The target is shikimate kinase from Microbacteriaceae, possibly a single domain of the enzyme, and the binder is an antibody Fv. The structures and outcomes described here all come from model predictions, and none has been measured.

Target sequence: MLIVLIGAPASGKSRIGKKLARILGVPFIDTDTEIVRQHGPIPEIFAAHGEPHFRSLERVAVEHALAADGVVAFGGGAVLDPRTQADLAPLTVVLLTVEASAVTARLSKGKRPLVS

Starting design: VH: EVQLVESGGGLVKPGGSLRLSCAASGFTSVNFDDSWVRQTPEKRLEWVATIDYLYLDTYFPDSVQGRFTISRDNAKNSLYLQMNSLRAEDTAVYYCARMDPDTDIYAFDSWGQGTTVTVSS VL: DIVMTQTPLSLSVTPGQPASISCKSSQSLVHIDGDSDLNWYLQKPGQSPQLLIYLASNRFSGVPDRFSGSGSGTDFTLKISRVEAEDVGVYYCLQNEETPWTFGGGTKVEIK

This is the structural model for those sequences.
């Protein structure tokens, strides 16, 4: 079973995804966590190598995450790659959404930048 | 064995500055949200700052916002707290604490031993 | 800010007897995933805090099963089924659902 979670940063993808994977008895992968594990924090990747390099790392992380059964949470920009869109076409994809007021409250309190 | 060790505490006059360090060892990755938590002389615990491991976003309570900054250097396995415009109420034992985002814990599961900051004339 | 109210402020317990500590929040601590973001810590004399309970009811690795957490939303309880000498210290609850993250005022547990 392979389920892909997408949505805004405040939507709870990683935390909900970990809980879902545990209930289903399958592995959990977050593509941004995998990139950071191998390459360091995302702002440092952007500063050292630029956004196109980050997007190439992101595409590799997506390919790896989709290679086996599990629950996969995508980083916010991952779905913009046309190759990733093609890979998702036959898969179960769940969009996690929140009310606009709830997103605003979380971003204000957490000061986490919105990734669109 | 995993370990967090704070340093850089001391006595400083009001309005002064101090930089705290936290050295991490024995951890197998750098994927941790790192925080500073302080304990006042009255033994109250207060959260002071957090930096996330993905985006390096920083978070502070209003009491220190604009005076304190938090940073980390993954190459040195080190976390820092820069404290400026210090006040008497900043007197505390400062702990670094770690939250492992790869687990379902969402809590401070690793703590250092603390470093003492005294702000006094 | 979410205010965390712990009771009692102190507790003197005969060895082997149970203890119960209450933590109440001014707002719900239920996260979007349904879990409550309430943690319990113990600070033994001369030591840093250590994690006991996370997500209201889960024991952290290595914590004896005489410790249990319960509650959801705003009302939470830490229970020690039989207090031992090594359980002496100050117990704190922490909410980390909403910044600023806030601790309760602490409950000192002593052996009488």
């Amino acid at each position: 079973m392979l389920i892909v979670l997408i949505g805004a940063p405040a939507s709870g993808k990683s935390r909900i995804g970990k809980k879902l994977a545990r209930i289903l008895g399958v592995p959990f992968i977050d593509t941004d966590t995998e990139i950071v594990r191998q390459h360091g924090p995302i702002p440092e990747i952007f500063a050292a190598h630029g956004e196109p390099h980050f997007r190439s790392l992101e595409r590799v992380a997506v390919e790896h995450a989709l290679a086996a059964d599990g629950v996969v949470a995508f980083g916010g920009g991952a779905v913009l790659d046309p190759r990733t869109q093609a890979d998702l076409a036959p898969l179960t994809v769940v969009l996690l959404t929140v009310e606009a007021s709830a997103v605003t409250a979380r971003l204000s309190k957490g000061k986490r930048p919105l990734v669109s | 064995e995993v370990q967090l060790v704070e340093s850089g505490g001391g006595l400083v006059k009001p309005g002064g500055s101090l930089r705290l360090s936290c050295a991490a060892s024995g951890f197998t990755s750098v994927n941790f949200d790192d925080s500073w938590v302080r304990q006042t002389p009255e033994k109250r615990l207060e959260w002071v700052a957090t930096i996330d491991y993905l985006y390096l976003d920083t978070y502070f309570p209003d009491s220190v916002q604009g005076r304190f900054t938090i940073s980390r250097d993954n190459a040195k396995n080190s976390l820092y707290l820069q404290m400026n415009s210090l006040r008497a109420e900043d007197t505390a034992v400062y702990y670094c604490a770690r939250m492992d985002p790869d687990t379902d814990i969402y809590a401070f599961d690793s703590w250092g031993q603390g470093t003492t900051v005294t702000v006094s004339s | 800010d979410i205010v965390m109210t712990q009771t009692p402020l102190s507790l003197s317990v005969t060895p082997g007897q149970p203890a119960s500590i209450s933590c109440k929040s001014s707002q719900s601590l239920v996260h979007i995933d349904g879990d409550s973001d309430l943690n319990w810590y113990l600070q033994k004399p001369g030591q840093s805090p250590q994690l006991l309970i996370y997500l209201a009811s889960n024991r952290f690795s290595g914590v004896p099963d005489r410790f249990s957490g319960s509650g959801s939303g705003t009302d939470f309880t830490l229970k020690i089924s039989r207090v031992e000498a090594e359980d002496v210290g100050v117990y704190y609850c922490l909410q980390n659902e909403e910044t600023p993250w806030t601790f309760g005022g602490g409950t000192k547990v002593e052996i009488k």

H: and L: mark the heavy and light chains, unprefixed residues belong to the target, and numbering is sequential along each chain, without an antibody scheme.

The site includes a basic helical stretch (Arg15, Lys18, Lys19, Arg22), a mixed patch running from Asp32 to Glu44, and a basic loop around Arg112. Initially, CDR-H2 covers the mixed patch, while CDR-H3 and CDR-L1 face the basic helix.

We begin with H:Y53H and H:Y106F. H:Tyr53 hydrogen-bonds to Thr33 and rests against Thr33 and Val36, while H:Tyr106 lies against Arg15. Predicted binding is weaker than for the starting design. The phenylalanine still contacts Arg15, but the histidine only grazes Val36 and Pro41. Its shorter reach is a plausible cause, although the pair cannot be separated.

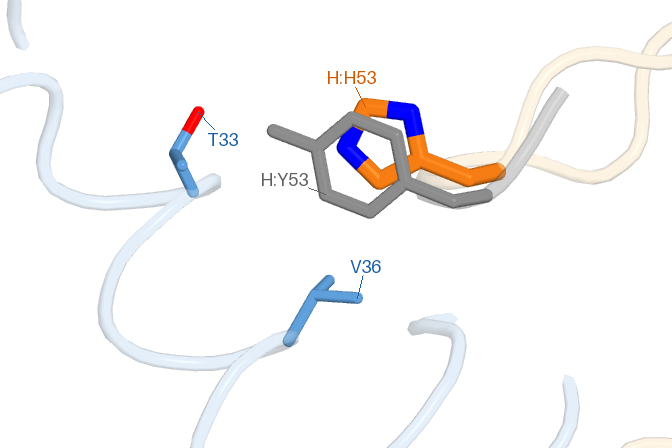
H:Y53H beside Thr33 and Val36, with the old side chain gray, the new one orange and target residues blue. The close-ups each come from a single predicted structure, whose polar contacts are dashed; the text follows the consensus of the predictions, so the two can differ.

The next candidate combines H:Y55E and H:L56N. H:Tyr55 hydrogen-bonds to Asp32 and contacts Ile42, and H:Leu56 covers Pro41, Pro43 and Glu44. The pair weakens predicted binding. The asparagine keeps Pro41 and hydrogen-bonds to Glu44, but the glutamate merely brushes Pro43. Neighboring residues gain some packing, apparently too little to replace the lost bond to Asp32 and the nonpolar cover.

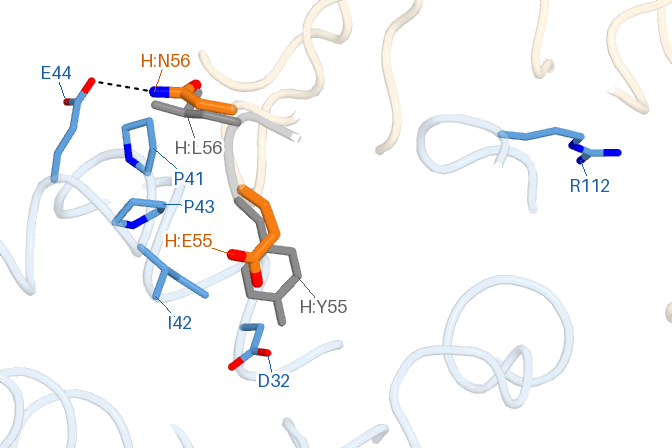
H:Y55E and H:L56N with Asp32 and the Pro41 to Glu44 stretch.

H:L56R changes that same leucine, together with L:G34R at a glycine that hardly reaches Lys19. Predicted binding is much weaker, and the binder shifts. H:Arg56 touches Pro41 and forms a salt bridge with Glu44 but loses Pro43, while L:Arg34 finds no stable partner. Lost packing could be responsible, as could a positive charge near the basic helix or the loss of glycine's flexibility.

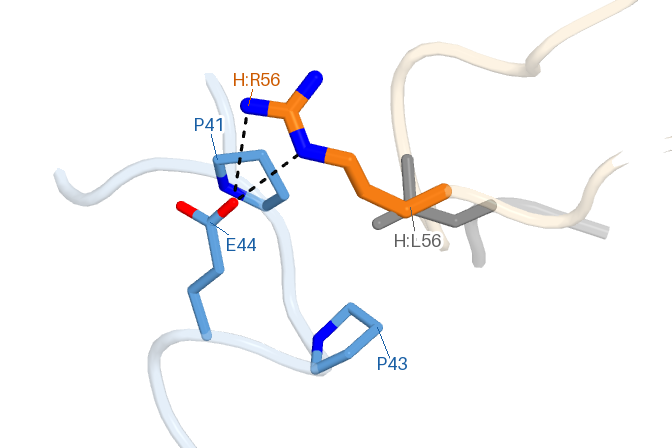
H:L56R with Pro41, Pro43 and Glu44.

L:H31F replaces a histidine lying against Arg15. Predicted binding is about the same, so the starting design stays. The binder moves, yet phenylalanine also rests on Arg15, suggesting that either ring can serve.

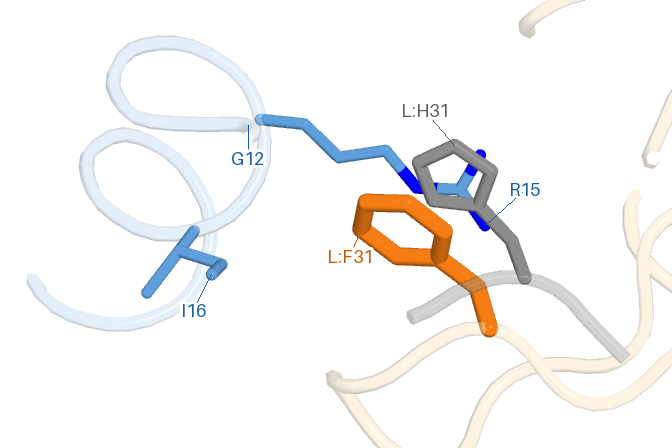
L:H31F near Gly12, Arg15 and Ile16.

Now take H:T103F, H:Y106F and L:E98S. H:Thr103 grazes Lys18, H:Tyr106 contacts Arg15, and L:Glu98 has no steady partner. The result is weaker predicted binding. H:Phe103 makes no lasting contact, H:Phe106 touches Arg15 and Arg112, and L:Ser98 hydrogen-bonds to the Lys109 backbone. The salt bridge from H:Asp102 to Arg37 disappears, which may outweigh those gains.

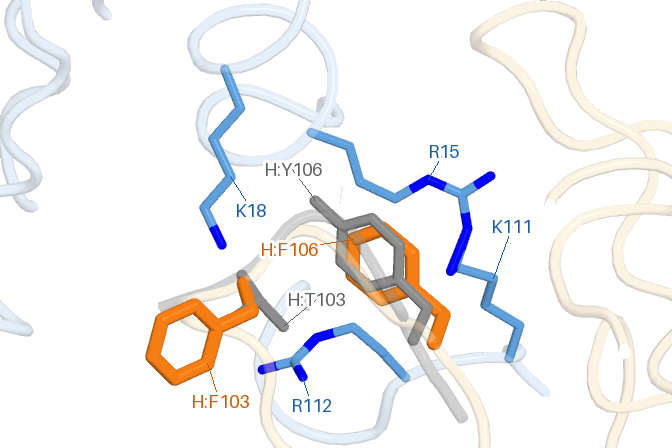
H:T103F and H:Y106F with Arg15, Lys18 and Arg112.

H:D57Y replaces an aspartate that forms a salt bridge with Arg112. Predicted binding becomes much weaker. The tyrosine settles against Pro9 and the binder changes position. Since this mutation comes alone, the loss belongs to position 57, probably because a bulky neutral ring cannot replace the charge pair.

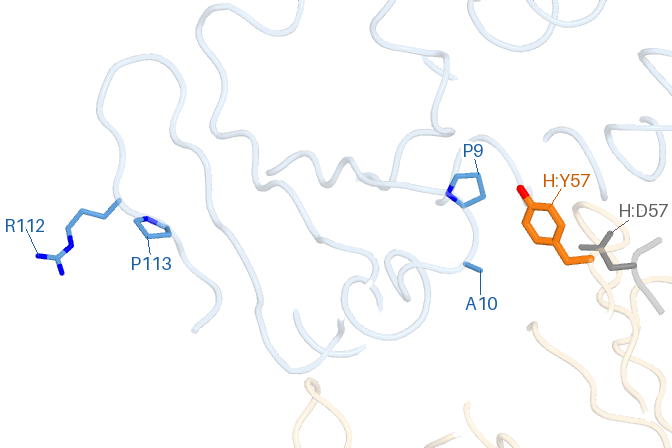
H:D57Y with Pro9, Arg112 and Pro113.

Another candidate carries H:Y53R, H:Y106W and L:D33Q. The tyrosines contact Thr33 and Val36, and Arg15, respectively. L:Asp33 forms a salt bridge with Arg15 and a backbone hydrogen bond with Lys19. Here predicted binding is far weaker. Tryptophan still meets Arg15, but arginine keeps only the hydrogen bond to Thr33, and glutamine only the one to Lys19. Losing both packing and a charge pair is a likely explanation.

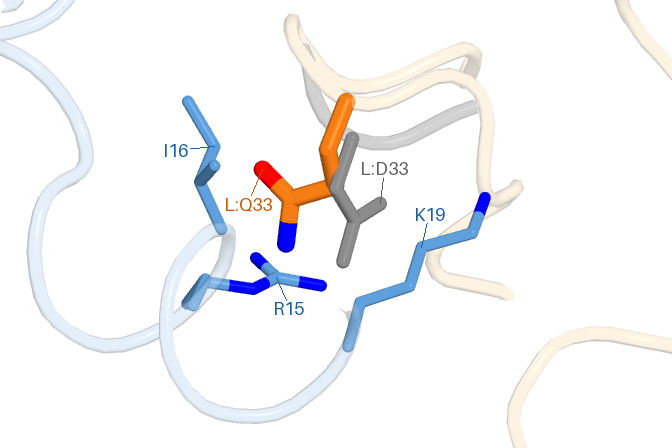
L:D33Q with Arg15, Ile16 and Lys19.

Consider H:D104E with L:E97R. H:Asp104 forms a salt bridge with Arg22, and L:Glu97 has no consistent contact. Predicted binding is stronger, and both mutations enter the best design so far. In a shifted pose, H:Glu104 keeps the bridge and also lies along Lys18 and Arg22, whereas L:Arg97 only skims Arg106. Glutamate's extra methylene may allow a closer fit, though neither mutation is tested alone.

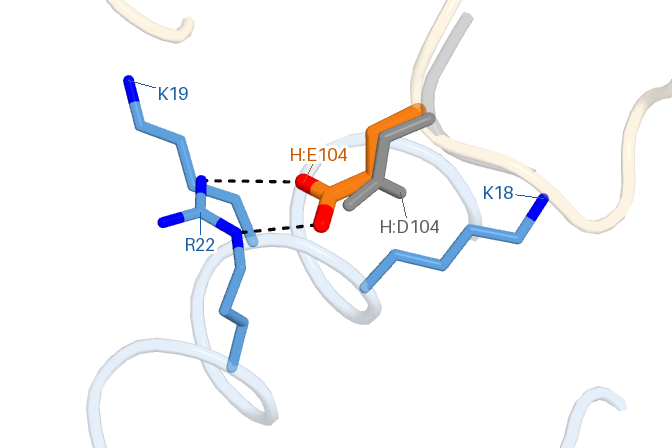
H:D104E with Lys18, Lys19 and Arg22.

H:E104D and L:R97E undo those changes, accompanied by H:P101L at a proline whose backbone hydrogen-bonds to Lys18. Compared with the best design so far, predicted binding is essentially unchanged, and the candidate is set aside. Leucine preserves the backbone bond, aspartate keeps only its bridge to Arg22, and L:Glu97 pairs with Lys109. The binder shifts, with H:Tyr53 losing its bond to Thr33 and H:Asn74 gaining one to Glu44, so gains and losses may cancel.

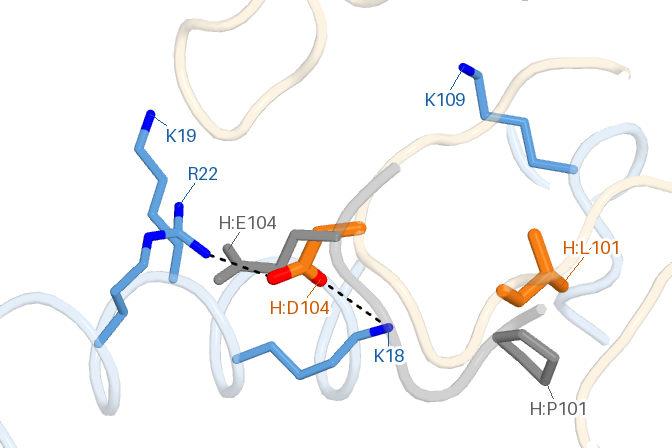
H:E104D and H:P101L with Lys18, Lys19 and Arg22.

H:N31V alters an asparagine that, in the best design so far, only brushes Thr33, Val36 and Arg37. This strengthens predicted binding, and the mutation is kept. Valine fits against Thr33 and Arg37, and H:Tyr53 gains packing on Thr33. A small branched side chain probably suits threonine's methyl group and arginine's hydrocarbon stem better than a loosely engaged amide.

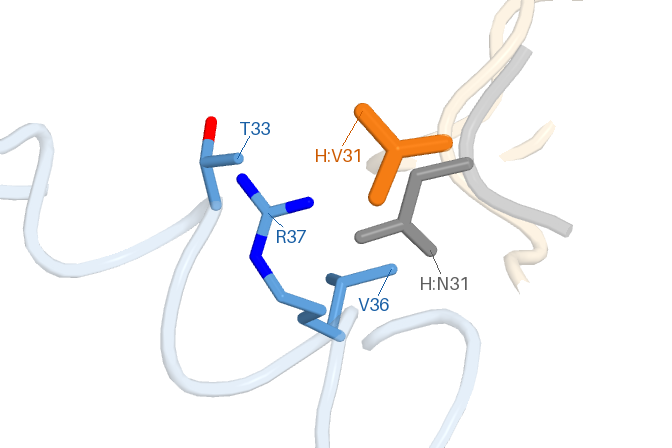
H:N31V with Thr33, Val36 and Arg37.

L:I32Y replaces an isoleucine now resting on Ile16. Predicted binding holds steady, and isoleucine stays. As the binder moves, tyrosine reaches Ala100 instead, apparently exchanging one nonpolar contact for another.

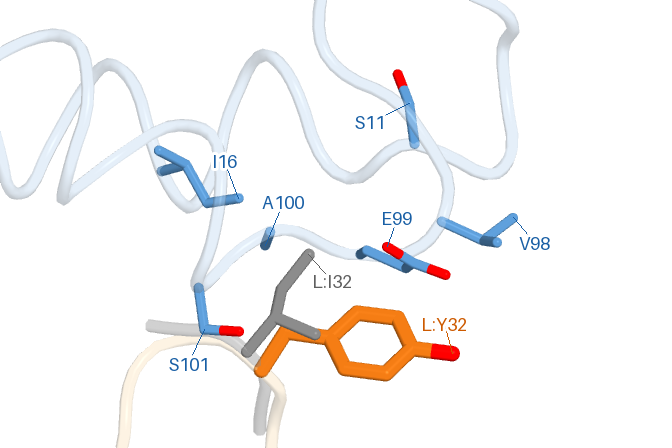
L:I32Y with Ile16 and Ala100.

H:Y106N removes the ring lying against Arg15. There is little change in predicted binding, and tyrosine is retained. Asparagine scarcely touches Arg15, H:Thr103 gains a backbone hydrogen bond to Lys18, and H:Leu56 loses contact with Glu44. The ring seems dispensable, which points suspicion toward the accompanying mutations in earlier candidates that changed it.

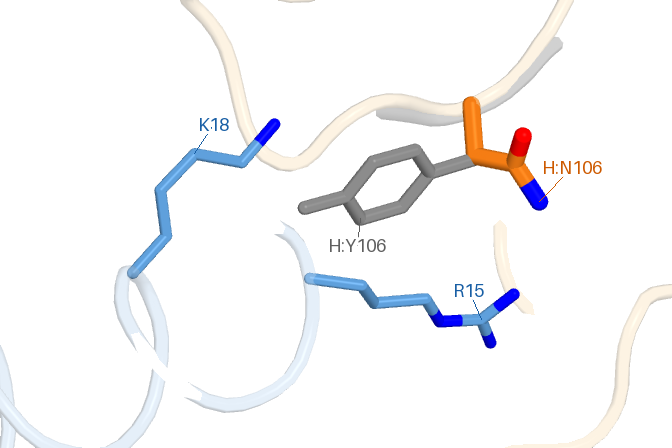
H:Y106N with Arg15 and Lys18.

H:Y53F, H:Y55N and H:Y106L replace three tyrosines. The first hydrogen-bonds to Thr33, the second to Asp32, and the third contacts Arg15. Predicted binding turns out much weaker. Phenylalanine still packs against Thr33 and Val36, and leucine against Arg15, but asparagine only grazes Ile42 and Pro43. The binder shifts, gaining contacts with Pro113 and losing some on Ile16 and Lys19. Both hydrogen bonds are gone, a likely cause given the tolerance at position 106.

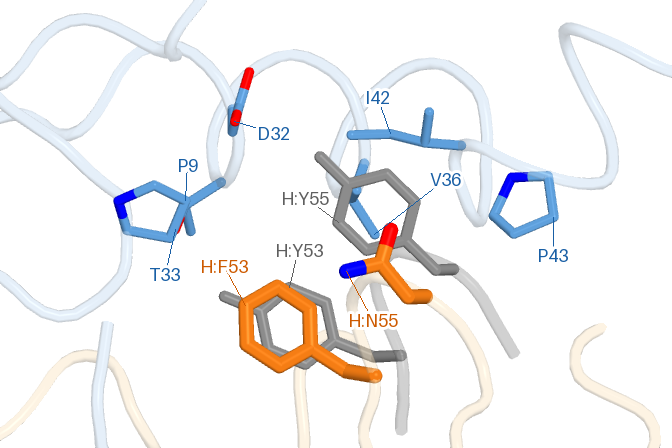
H:Y53F and H:Y55N with Asp32, Thr33, Val36 and Ile42.

L:D33Y changes the aspartate that pairs with Arg15 and makes a backbone hydrogen bond to Lys19. On its own, it gives weaker predicted binding. Tyrosine lies against Ile16 and Lys19 but makes neither polar interaction. As with the earlier glutamine, the missing negative charge probably matters.

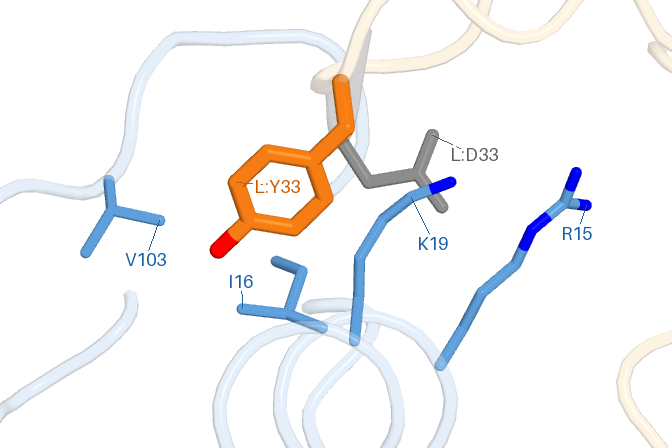
L:D33Y with Arg15, Ile16 and Lys19.

H:T103N changes a threonine at the margin of Lys18. Predicted binding stays about level, and the mutation is dropped. Asparagine has no steady partner, and H:Tyr53 loses contact with Val36. The side chain at 103 appears to contribute little.

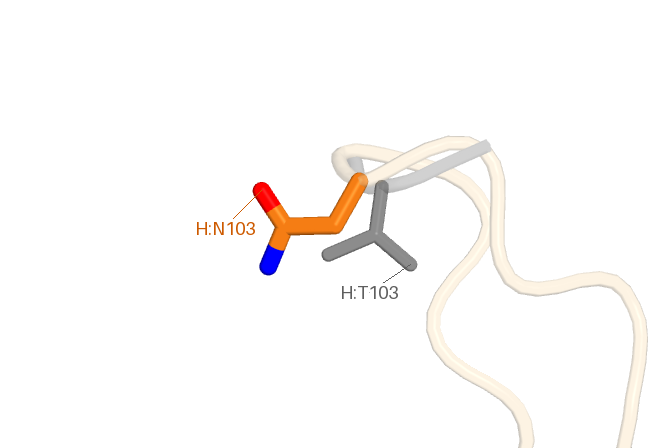
H:T103N, with no target residue close enough to be drawn.

The next candidate joins H:L54K, H:P101A and L:H31F. H:Leu54 contacts Asp32 and Val36, and its backbone hydrogen-bonds to that of Ile42. H:Pro101 bonds to Lys18 through its backbone, and L:His31 rests on Arg15. Predicted binding is stronger, and all three are kept. Each new residue preserves those contacts, and lysine adds a salt bridge with Asp30. H:Tyr55 also gains packing on Asp32, and H:Thr103 a backbone bond to Lys18. Lysine is a plausible contributor, since its stem can pack like leucine while its tip reaches an acid, but its effect is not isolated.

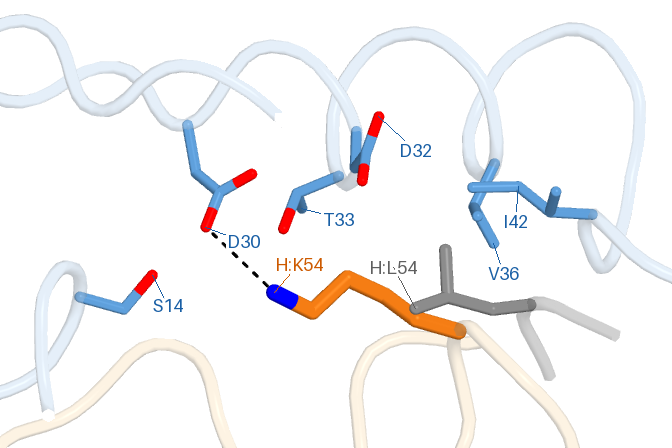
H:L54K with Asp30, Asp32, Val36 and Ile42.

This candidate is the best overall, with much stronger predicted binding than the start and a confidently modelled interface. It carries H:N31V, H:L54K, H:P101A, H:D104E, L:H31F and L:E97R.

Final design: VH: EVQLVESGGGLVKPGGSLRLSCAASGFTSVVFDDSWVRQTPEKRLEWVATIDYKYLDTYFPDSVQGRFTISRDNAKNSLYLQMNSLRAEDTAVYYCARMDADTEIYAFDSWGQGTTVTVSS VL: DIVMTQTPLSLSVTPGQPASISCKSSQSLVFIDGDSDLNWYLQKPGQSPQLLIYLASNRFSGVPDRFSGSGSGTDFTLKISRVEAEDVGVYYCLQNRETPWTFGGGTKVEIK

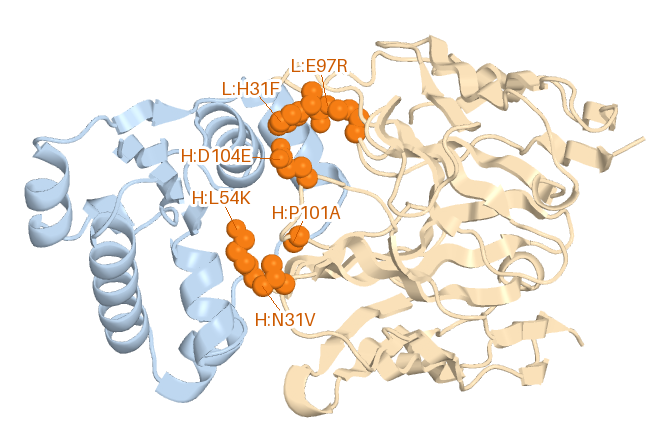
The final complex, with the target pale blue, the binder pale orange and side chains that differ from the start as orange spheres.

For this target, the predictions favor acidic side chains facing the basic residues. The clearest cases are H:Asp57 at Arg112 and L:Asp33 at Arg15, where substituting tyrosine alone weakens predicted binding. H:Glu104 at Arg22, H:Asp102 at Arg37, L:Asp35 at Lys19 and L:Asp37 at Arg15 extend the pattern, though their separate contributions are unknown. L:Arg97 ends up near the like-charged Arg106, so its presence is no argument for a positive charge there.

On the mixed patch, the predictions favor packing combined with well-placed polar groups: valine at H:31, tyrosines at H:53 and H:55 bonding to Thr33 and Asp32, leucine at H:56 over the prolines, and lysine at H:54 reaching Asp30. Only the valine is supported by a single mutation. H:101, H:103, H:106, L:31 and L:32 tolerate at least some substitutions. The changes to avoid are trading the salt-bridging aspartates for neutral residues and, on evidence from combined mutations, replacing H:Tyr53, H:Tyr55 or H:Leu56 with side chains that give up their packing or hydrogen bonds.